A glutamine on a proline-rich loop stands out at this site on the ricin B lectin domain-containing protein from Clathrus columnatus. The starting design, a 72-residue minibinder, approached it with side chains from both helix 1 and helix 2.

Target sequence: MSIVRIPPGTYSIESIKYSGRVIDLQGSSPVAGTPIITFNNNSTANQIWNLQYTDEKALIFTLQAASPSSNAFSPSVSPGAKLVGTPLQLIGLQARATGGASVYQIIAPTQPGTQDLALVAGPNNGDQIEFRVLIASDPAQQWRFNSLG

Starting binder: NDEEEQSEAIEKYWERVIKKMEEFLEKMKKKAEQVDNPEEKEKLMKEYEIAKKQFEENYESFKKMMKKRKKQ

Co-folded model of the target and the binder:
Amino acid sequence: MSIVRIPPGTYSIESIKYSGRVIDLQGSSPVAGTPIITFNNNSTANQIWNLQYTDEKALIFTLQAASPSSNAFSPSVSPGAKLVGTPLQLIGLQARATGGASVYQIIAPTQPGTQDLALVAGPNNGDQIEFRVLIASDPAQQWRFNSLG
Amino acid sequence: NDEEEQSEAIEKYWERVIKKMEEFLEKMKKKAEQVDNPEEKEKLMKEYEIAKKQFEENYESFKKMMKKRKKQ
Repeated sequence: MSIVRIPPGTYSIESIKYSGRVIDLQGSSPVAGTPIITFNNNSTANQIWNLQYTDEKALIFTLQAASPSSNAFSPSVSPGAKLVGTPLQLIGLQARATGGASVYQIIAPTQPGTQDLALVAGPNNGDQIEFRVLIASDPAQQWRFNSLG
Repeated sequence: NDEEEQSEAIEKYWERVIKKMEEFLEKMKKKAEQVDNPEEKEKLMKEYEIAKKQFEENYESFKKMMKKRKKQ
């Protein structure tokens, strides 16, 4: 599996399969456990994500919403685990290259040789993002990281 | 031996996360215990319990990953 470095910075993160929908902290809520969803892009601060590395050797990064400052987090590392917001900026993610420019799969930091899990956009606007078994060719598991400077 | 290096890095990452999670939860609990207003105290304790549950689930997931690796 090819884990790659996305440059640190500020991003809008768009679904490849559901173009125009982005990763969104539901309702701009700072409450721990708030769903993280895919939603029509309206360029609001709860759809803008700061990418910072917490482990440069393992290439593990966090995604923190610009406002409120909640971090993308899953309480489980298993298929079907839901993505939620948390105040703690420690638990992170990795990126797998897809061959497309600025297009990545966002994966859980699991042991090599174990089940690989990737974030999946659901088919409906507002569906909560969840981890599923990694399928390299599935565009619902592919995300364009649009740099916002 | 890139797989071995990645495995060690992931293991050390999770060990670091668990330690920092415990420190963060302790700070949250202490902050809530120091609040006198009963309504605010209850809110902070609820936030602590949610955070604690979320991180316990992550720790259990990590243990499952480590246990599965050793069987291989």

Every structure and every shift in binding described here came from computation, and none was checked by experiment. Each candidate was made from, and compared with, the best design up to that point, called the reference.

## Candidate 1: E3D

The substitution here was E3D, and predicted binding held. On helix 1, the glutamate had rested against target P112, whereas aspartate, one methylene shorter, only grazed it. That contact apparently contributed little, and the starting design remained the reference.

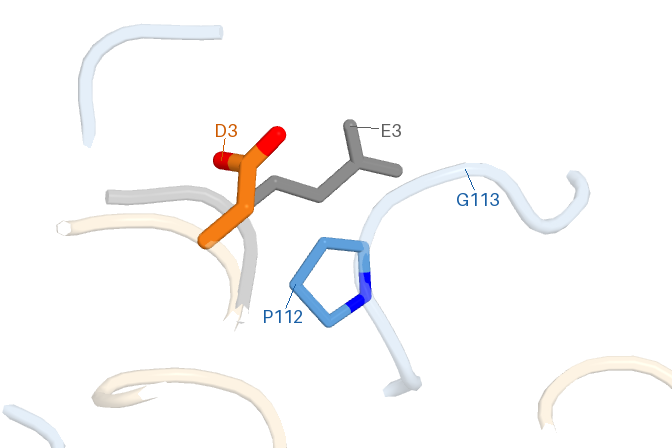
E3D beside target P112 and G113, with the old side chain in gray, the new one in orange and target residues in blue. The close-ups each come from a single predicted structure, whose polar contacts are dashed; the text follows the consensus of the predictions, so the two can differ.

## Candidate 2: R16K

Variant R16K, modelled against the target, showed no real change in affinity. Lysine preserved the salt bridge from helix 1 to target D55, suggesting that either positive side chain could serve. Binder R69 lost its contact with target Q111 at no evident cost. R16 was retained.

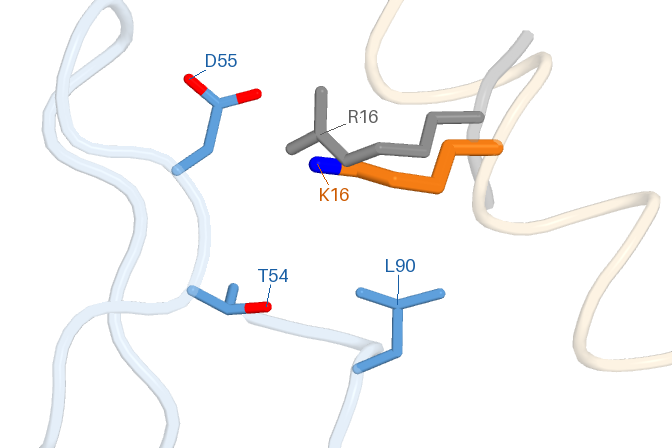
R16K with target T54, D55 and L90.

## Candidate 3: E3D, Q6G and R69L

Together, E3D, Q6G and R69L yielded a binder predicted to grip the target less firmly than the reference. Binder E3 and Q6 had lain against target P112, and R69, on helix 2, against target Q111. The variant could not be placed reliably, so its contacts were unknown. Since E3D alone was harmless, suspicion fell on Q6G, R69L or the combination, and none of the three was kept.

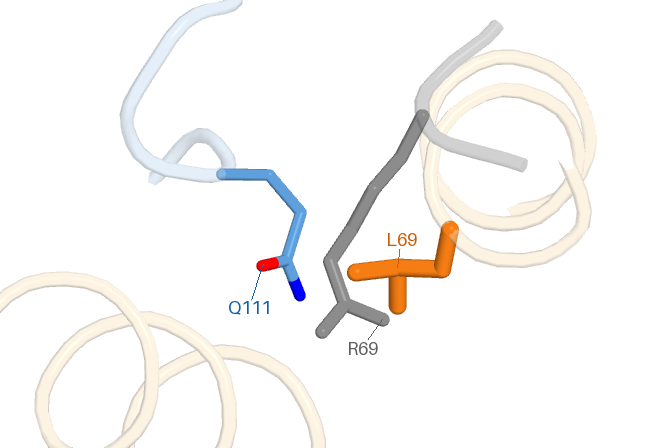
R69L near target Q111, with the variant laid onto the earlier design's pose.

## Candidate 4: E11K

Under E11K, the computed affinity stayed about level. Both side chains merely brushed target Q111 from helix 1, which probably explains why even a charge reversal mattered so little. The reference was unchanged.

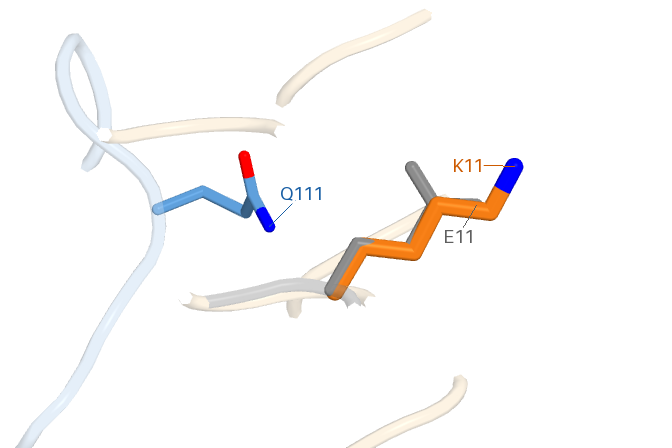
E11K next to target Q111.

## Candidate 5: N58W

With N58W, predicted binding improved. On helix 2, asparagine had touched target F73 and P75 and hydrogen-bonded to the backbone of target S74 and P75. Tryptophan gave up those side-chain bonds, kept the packing and a backbone-to-backbone bond with P75, and also reached target I91.

Covering this hydrophobic patch with a broad ring was plausibly worth more than the polar contacts. Elsewhere, binder Q54 gained a hydrogen bond to target T86, while binder I10 and S61 drew away from target P109 and V77, respectively. This became the reference.

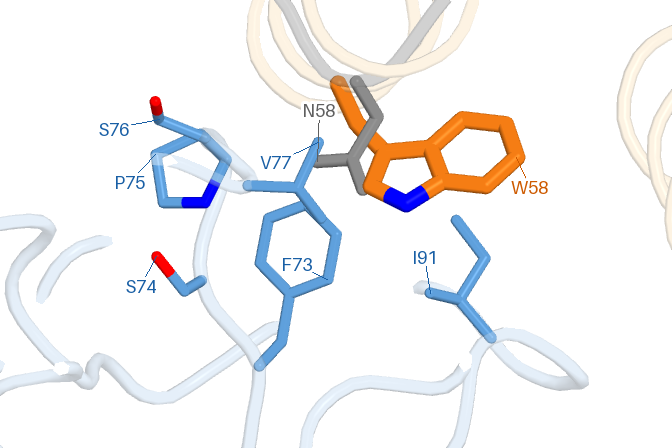
N58W among target F73, S74, P75, S76, V77 and I91.

## Candidate 6: Q6Y

Variant Q6Y showed a predicted gain in affinity. In the current reference, this helix 1 glutamine only skimmed target M1. Tyrosine lay against target P112 and hydrogen-bonded to target Q94. Aromatic rings pair well with proline, and the hydroxyl adds a polar tip, so tyrosine seemed to put an underused position to work. Y6 was carried forward.

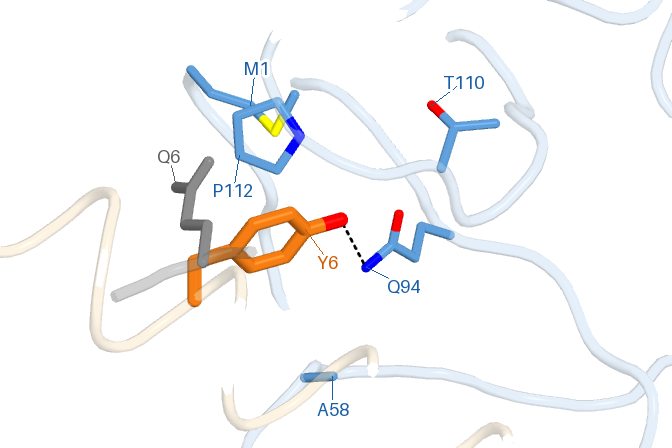
Q6Y with target M1, A58, Q94, T110 and P112.

## Candidate 7: A51V

A51V yielded a binder expected to grip the target far more firmly than the reference. Alanine on helix 2 had reached target P87, and valine's extra methyl groups extended the contact to target L88, probably filling a hydrophobic gap.

Distant changes may have contributed to so large an effect. Binder Y6 met target T110, and binder W14 and S61 gained hydrogen bonds to target Q111 and S76, respectively. Meanwhile, binder S7 lost its bonds to Q111, and binder E3 left target P112. V51 joined the reference.

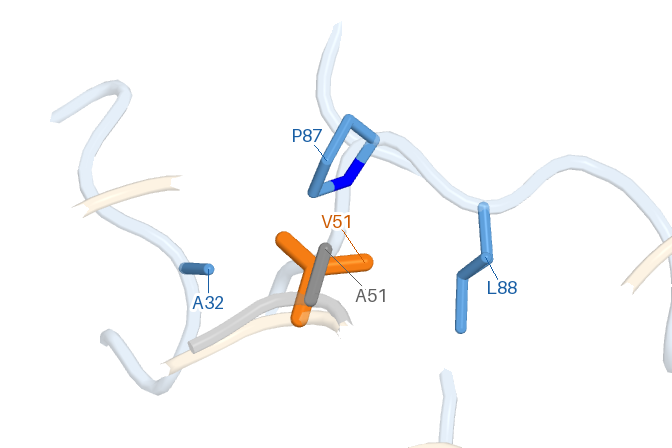
A51V facing target A32, P87 and L88.

## Candidate 8: M65Q

Under M65Q, the predicted affinity moved downward. Methionine on helix 2 had nestled against target V77, Q111 and T114. Glutamine instead touched target T110 and hydrogen-bonded to the Q111 backbone, while binder Y6 lost its contacts with target A58 and T110. Amides are costly to strip of water, and the new bond probably did not repay the lost nonpolar packing. M65 stayed.

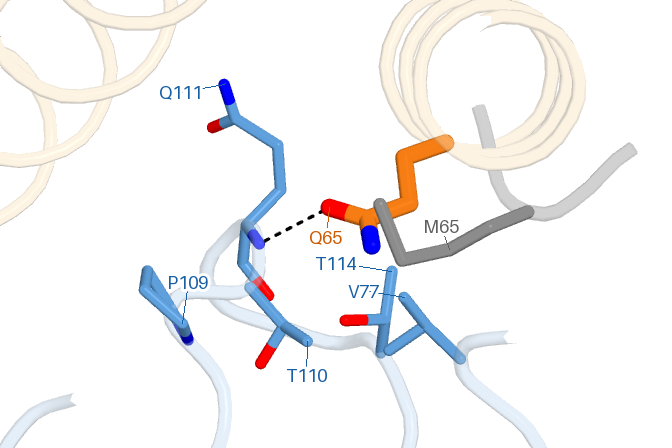
M65Q with target V77, P109, T110, Q111 and T114.

## Candidate 9: R69Q

For R69Q, the prediction was that binding worsened. Near the end of helix 2, arginine had lain along target Q111 and G113, whereas glutamine touched Q111 and target T114. Binder W14 lost its hydrogen bond to Q111 and binder M65 its packing there, although binder S7 regained its bonds. The smaller side chain may have supported this target loop less well, and it was dropped.

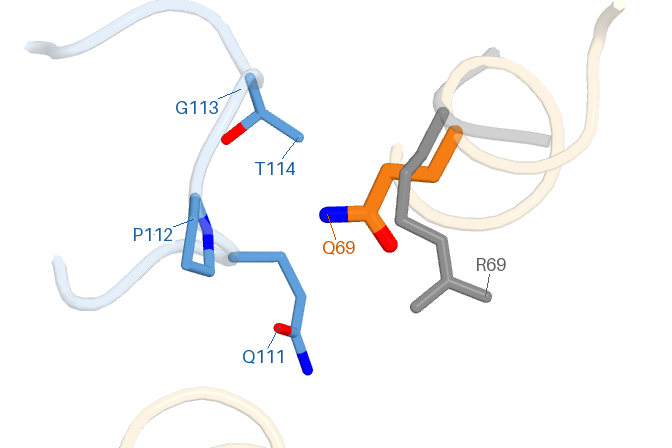
R69Q beside target Q111, P112, G113 and T114.

## Candidate 10: M21N, E47Q and R69F

The variant combining M21N, E47Q and R69F showed a gain in computed affinity. On helix 1, M21 had touched target L88, L90 and I91, while N21 met target L88 and Q89 and hydrogen-bonded to the Q89 backbone. On helix 2, E47 had lacked a steady partner, but Q47 bonded to the backbone of target A32. Binder F69 stayed on target Q111 and exchanged target G113 for P112 and T114.

Binder S7 also recovered its hydrogen bonds to Q111. Amides bonding to backbone and a ring against proline were all plausible benefits, but no substitution could be credited individually. All three entered the reference.

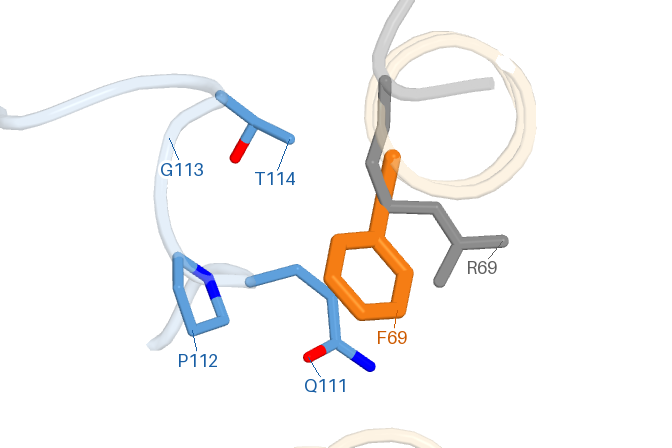
R69F with target Q111, P112, G113 and T114.

## Candidate 11: I10L

I10L yielded a binder predicted to grip about as firmly as the reference. Isoleucine on helix 1 had contacted target P109 and Q111, and leucine kept only Q111. Gains nearby, including a bond from binder Y13 to the backbone of target L90, may have offset the losses. I10 was retained.

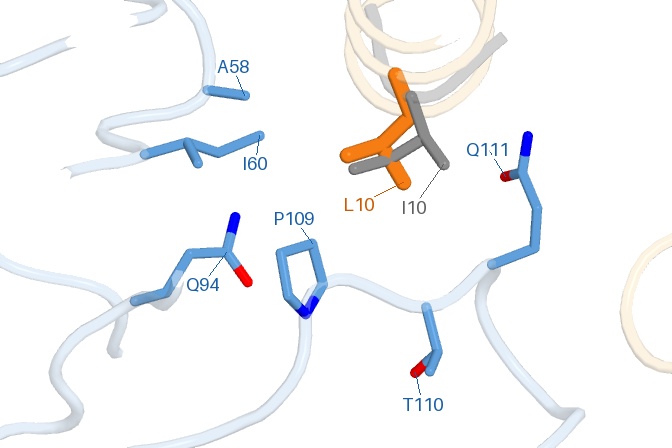
I10L among target A58, I60, Q94, P109, T110 and Q111.

## Candidate 12: S7G

Under S7G, the modelled affinity fell. Serine had hydrogen-bonded to target Q111 through both its backbone and its hydroxyl, and glycine kept only the backbone bond. Binder Y6 and K68 also lost bonds to the same target loop. The missing hydroxyl was a likely cause, though glycine's flexibility may also have loosened helix 1. S7 stayed.

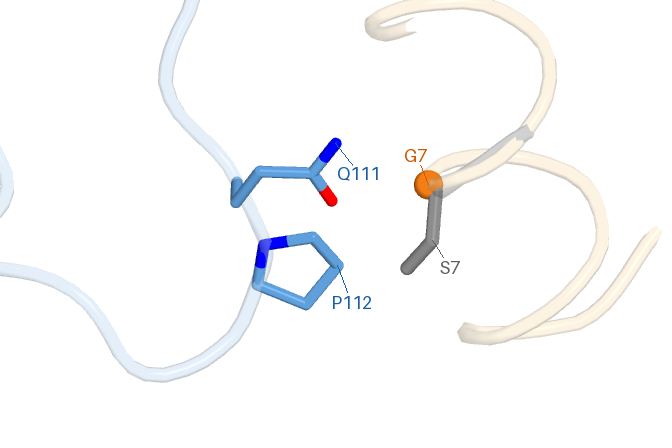
S7G next to target Q111 and P112.

## Candidate 13: E57D

In the case of E57D, predicted binding held. Glutamate on helix 2 had made only glancing contact with target P75, and aspartate settled against it. A carboxylate presumably gained little from a nonpolar ring, and the reference kept E57.

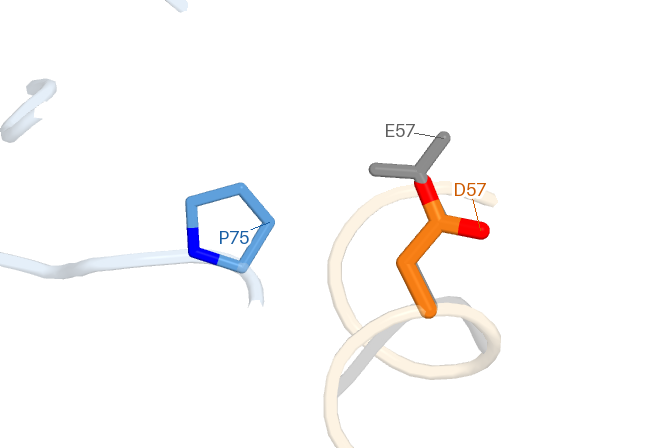
E57D beside target P75.

## Candidate 14: E3D, S7G and I10L

The variant carrying E3D, S7G and I10L showed a predicted loss in affinity. Along helix 1, D3 still touched target P112, G7 lacked the side-chain bond to target Q111, and L10 no longer reached target P109. Given the single substitutions, S7G was the likeliest cause, and its two individually neutral companions did not rescue it. The set was discarded.

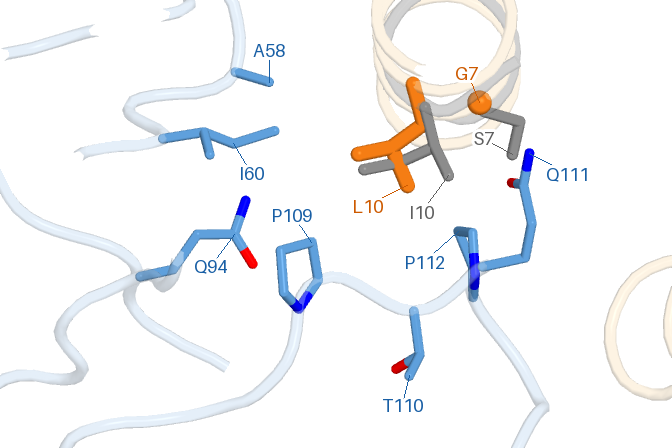
I10L and S7G with target residues including P109, T110, Q111 and P112.

## Candidate 15: Q54W

Q54W yielded a binder expected to hold the target less firmly than the reference. Glutamine on helix 2 had leaned on target F73 while hydrogen-bonding to target T86 and the backbone of target G85. Tryptophan spread over target A32, G33, F73 and P75 but made neither bond, and binder I50 lost contact with A32. Unlike at binder position 58, the polar fit seemed to matter more than added surface. Q54 was kept.

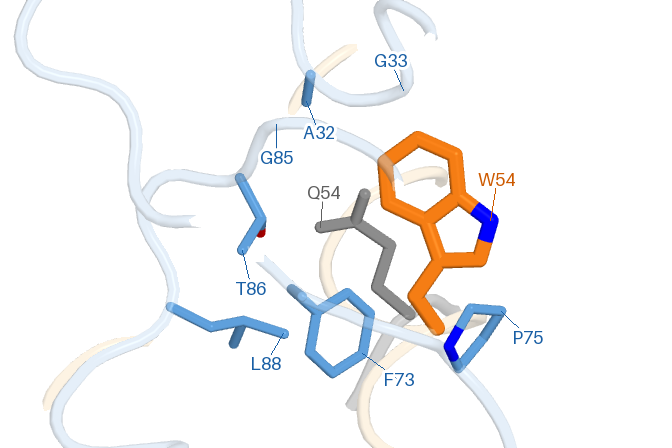
Q54W among target A32, G33, F73, P75, G85, T86 and L88.

## Candidate 16: F24N

Under F24N, the computed affinity moved downward. The helix 1 phenylalanine had covered target P87, L88 and Q89, while asparagine reached only L88. A small polar side chain probably left this largely nonpolar stretch poorly covered, so F24 stayed.

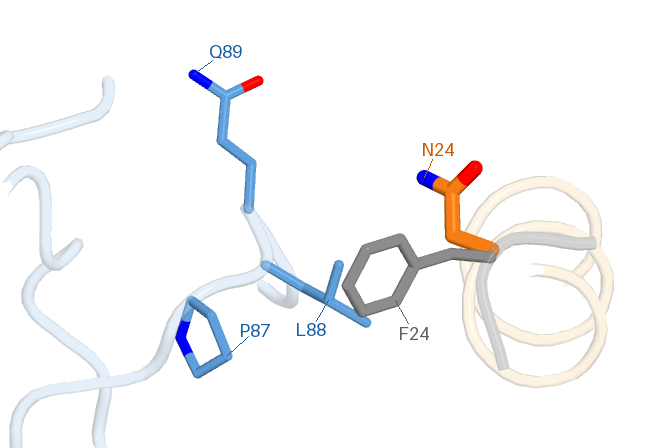
F24N facing target P87, L88 and Q89.

## Candidate 17: W58Y

With W58Y, predicted binding held. Tyrosine preserved the packing against target F73 and I91 and the backbone bond to target P75, while its ring traded contact with P75 for target V77. Either large aromatic appeared to suit the patch, and W58 remained.

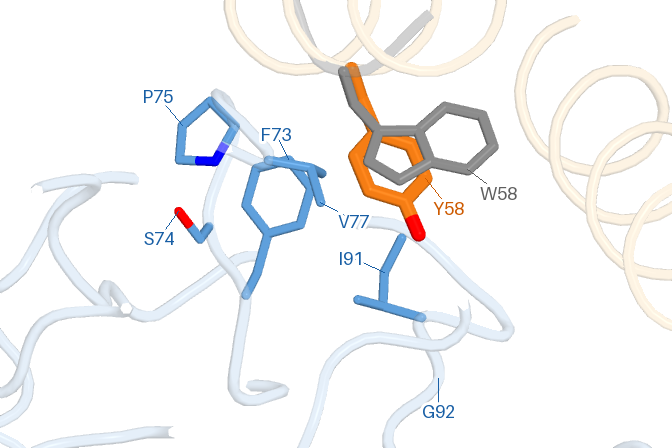
W58Y with target F73, S74, P75, V77, I91 and G92.

## The resulting design

The best design was candidate 10, carrying Q6Y, M21N, E47Q, A51V, N58W and R69F. It was predicted to bind far better than the start, with a confidently modelled interface.

Final binder: NDEEEYSEAIEKYWERVIKKNEEFLEKMKKKAEQVDNPEEKEKLMKQYEIVKKQFEEWYESFKKMMKKFKKQ

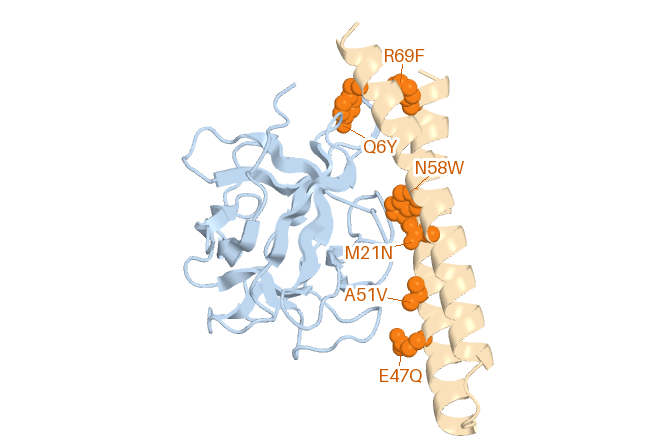
The whole final complex, with the target in pale blue, the binder in pale orange and side chains that differ from the start as orange spheres.

## What this target wants

The predictions favor hydrophobic cover in two places: a large aromatic at binder position 58 against target F73 and I91, and valine at binder position 51 with phenylalanine at 24 over target P87 and L88. Around the target loop from P109 to T114, they favor a binder with tyrosine at 6, serine at 7 and methionine at 65. Binder N21, Q47 and F69 are supported only as a group.

Polar contacts have their place too, with binder Q54 bonding to target G85 and T86, and arginine or lysine at binder position 16 pairing with target D55. Conservative changes at binder positions 3, 10 and 57, and a charge reversal at 11, made little predicted difference. The computed losses argue against giving the binder glycine at 7, asparagine at 24, tryptophan at 54, or glutamine at 65 or 69, and against combining E3D, Q6G and R69L.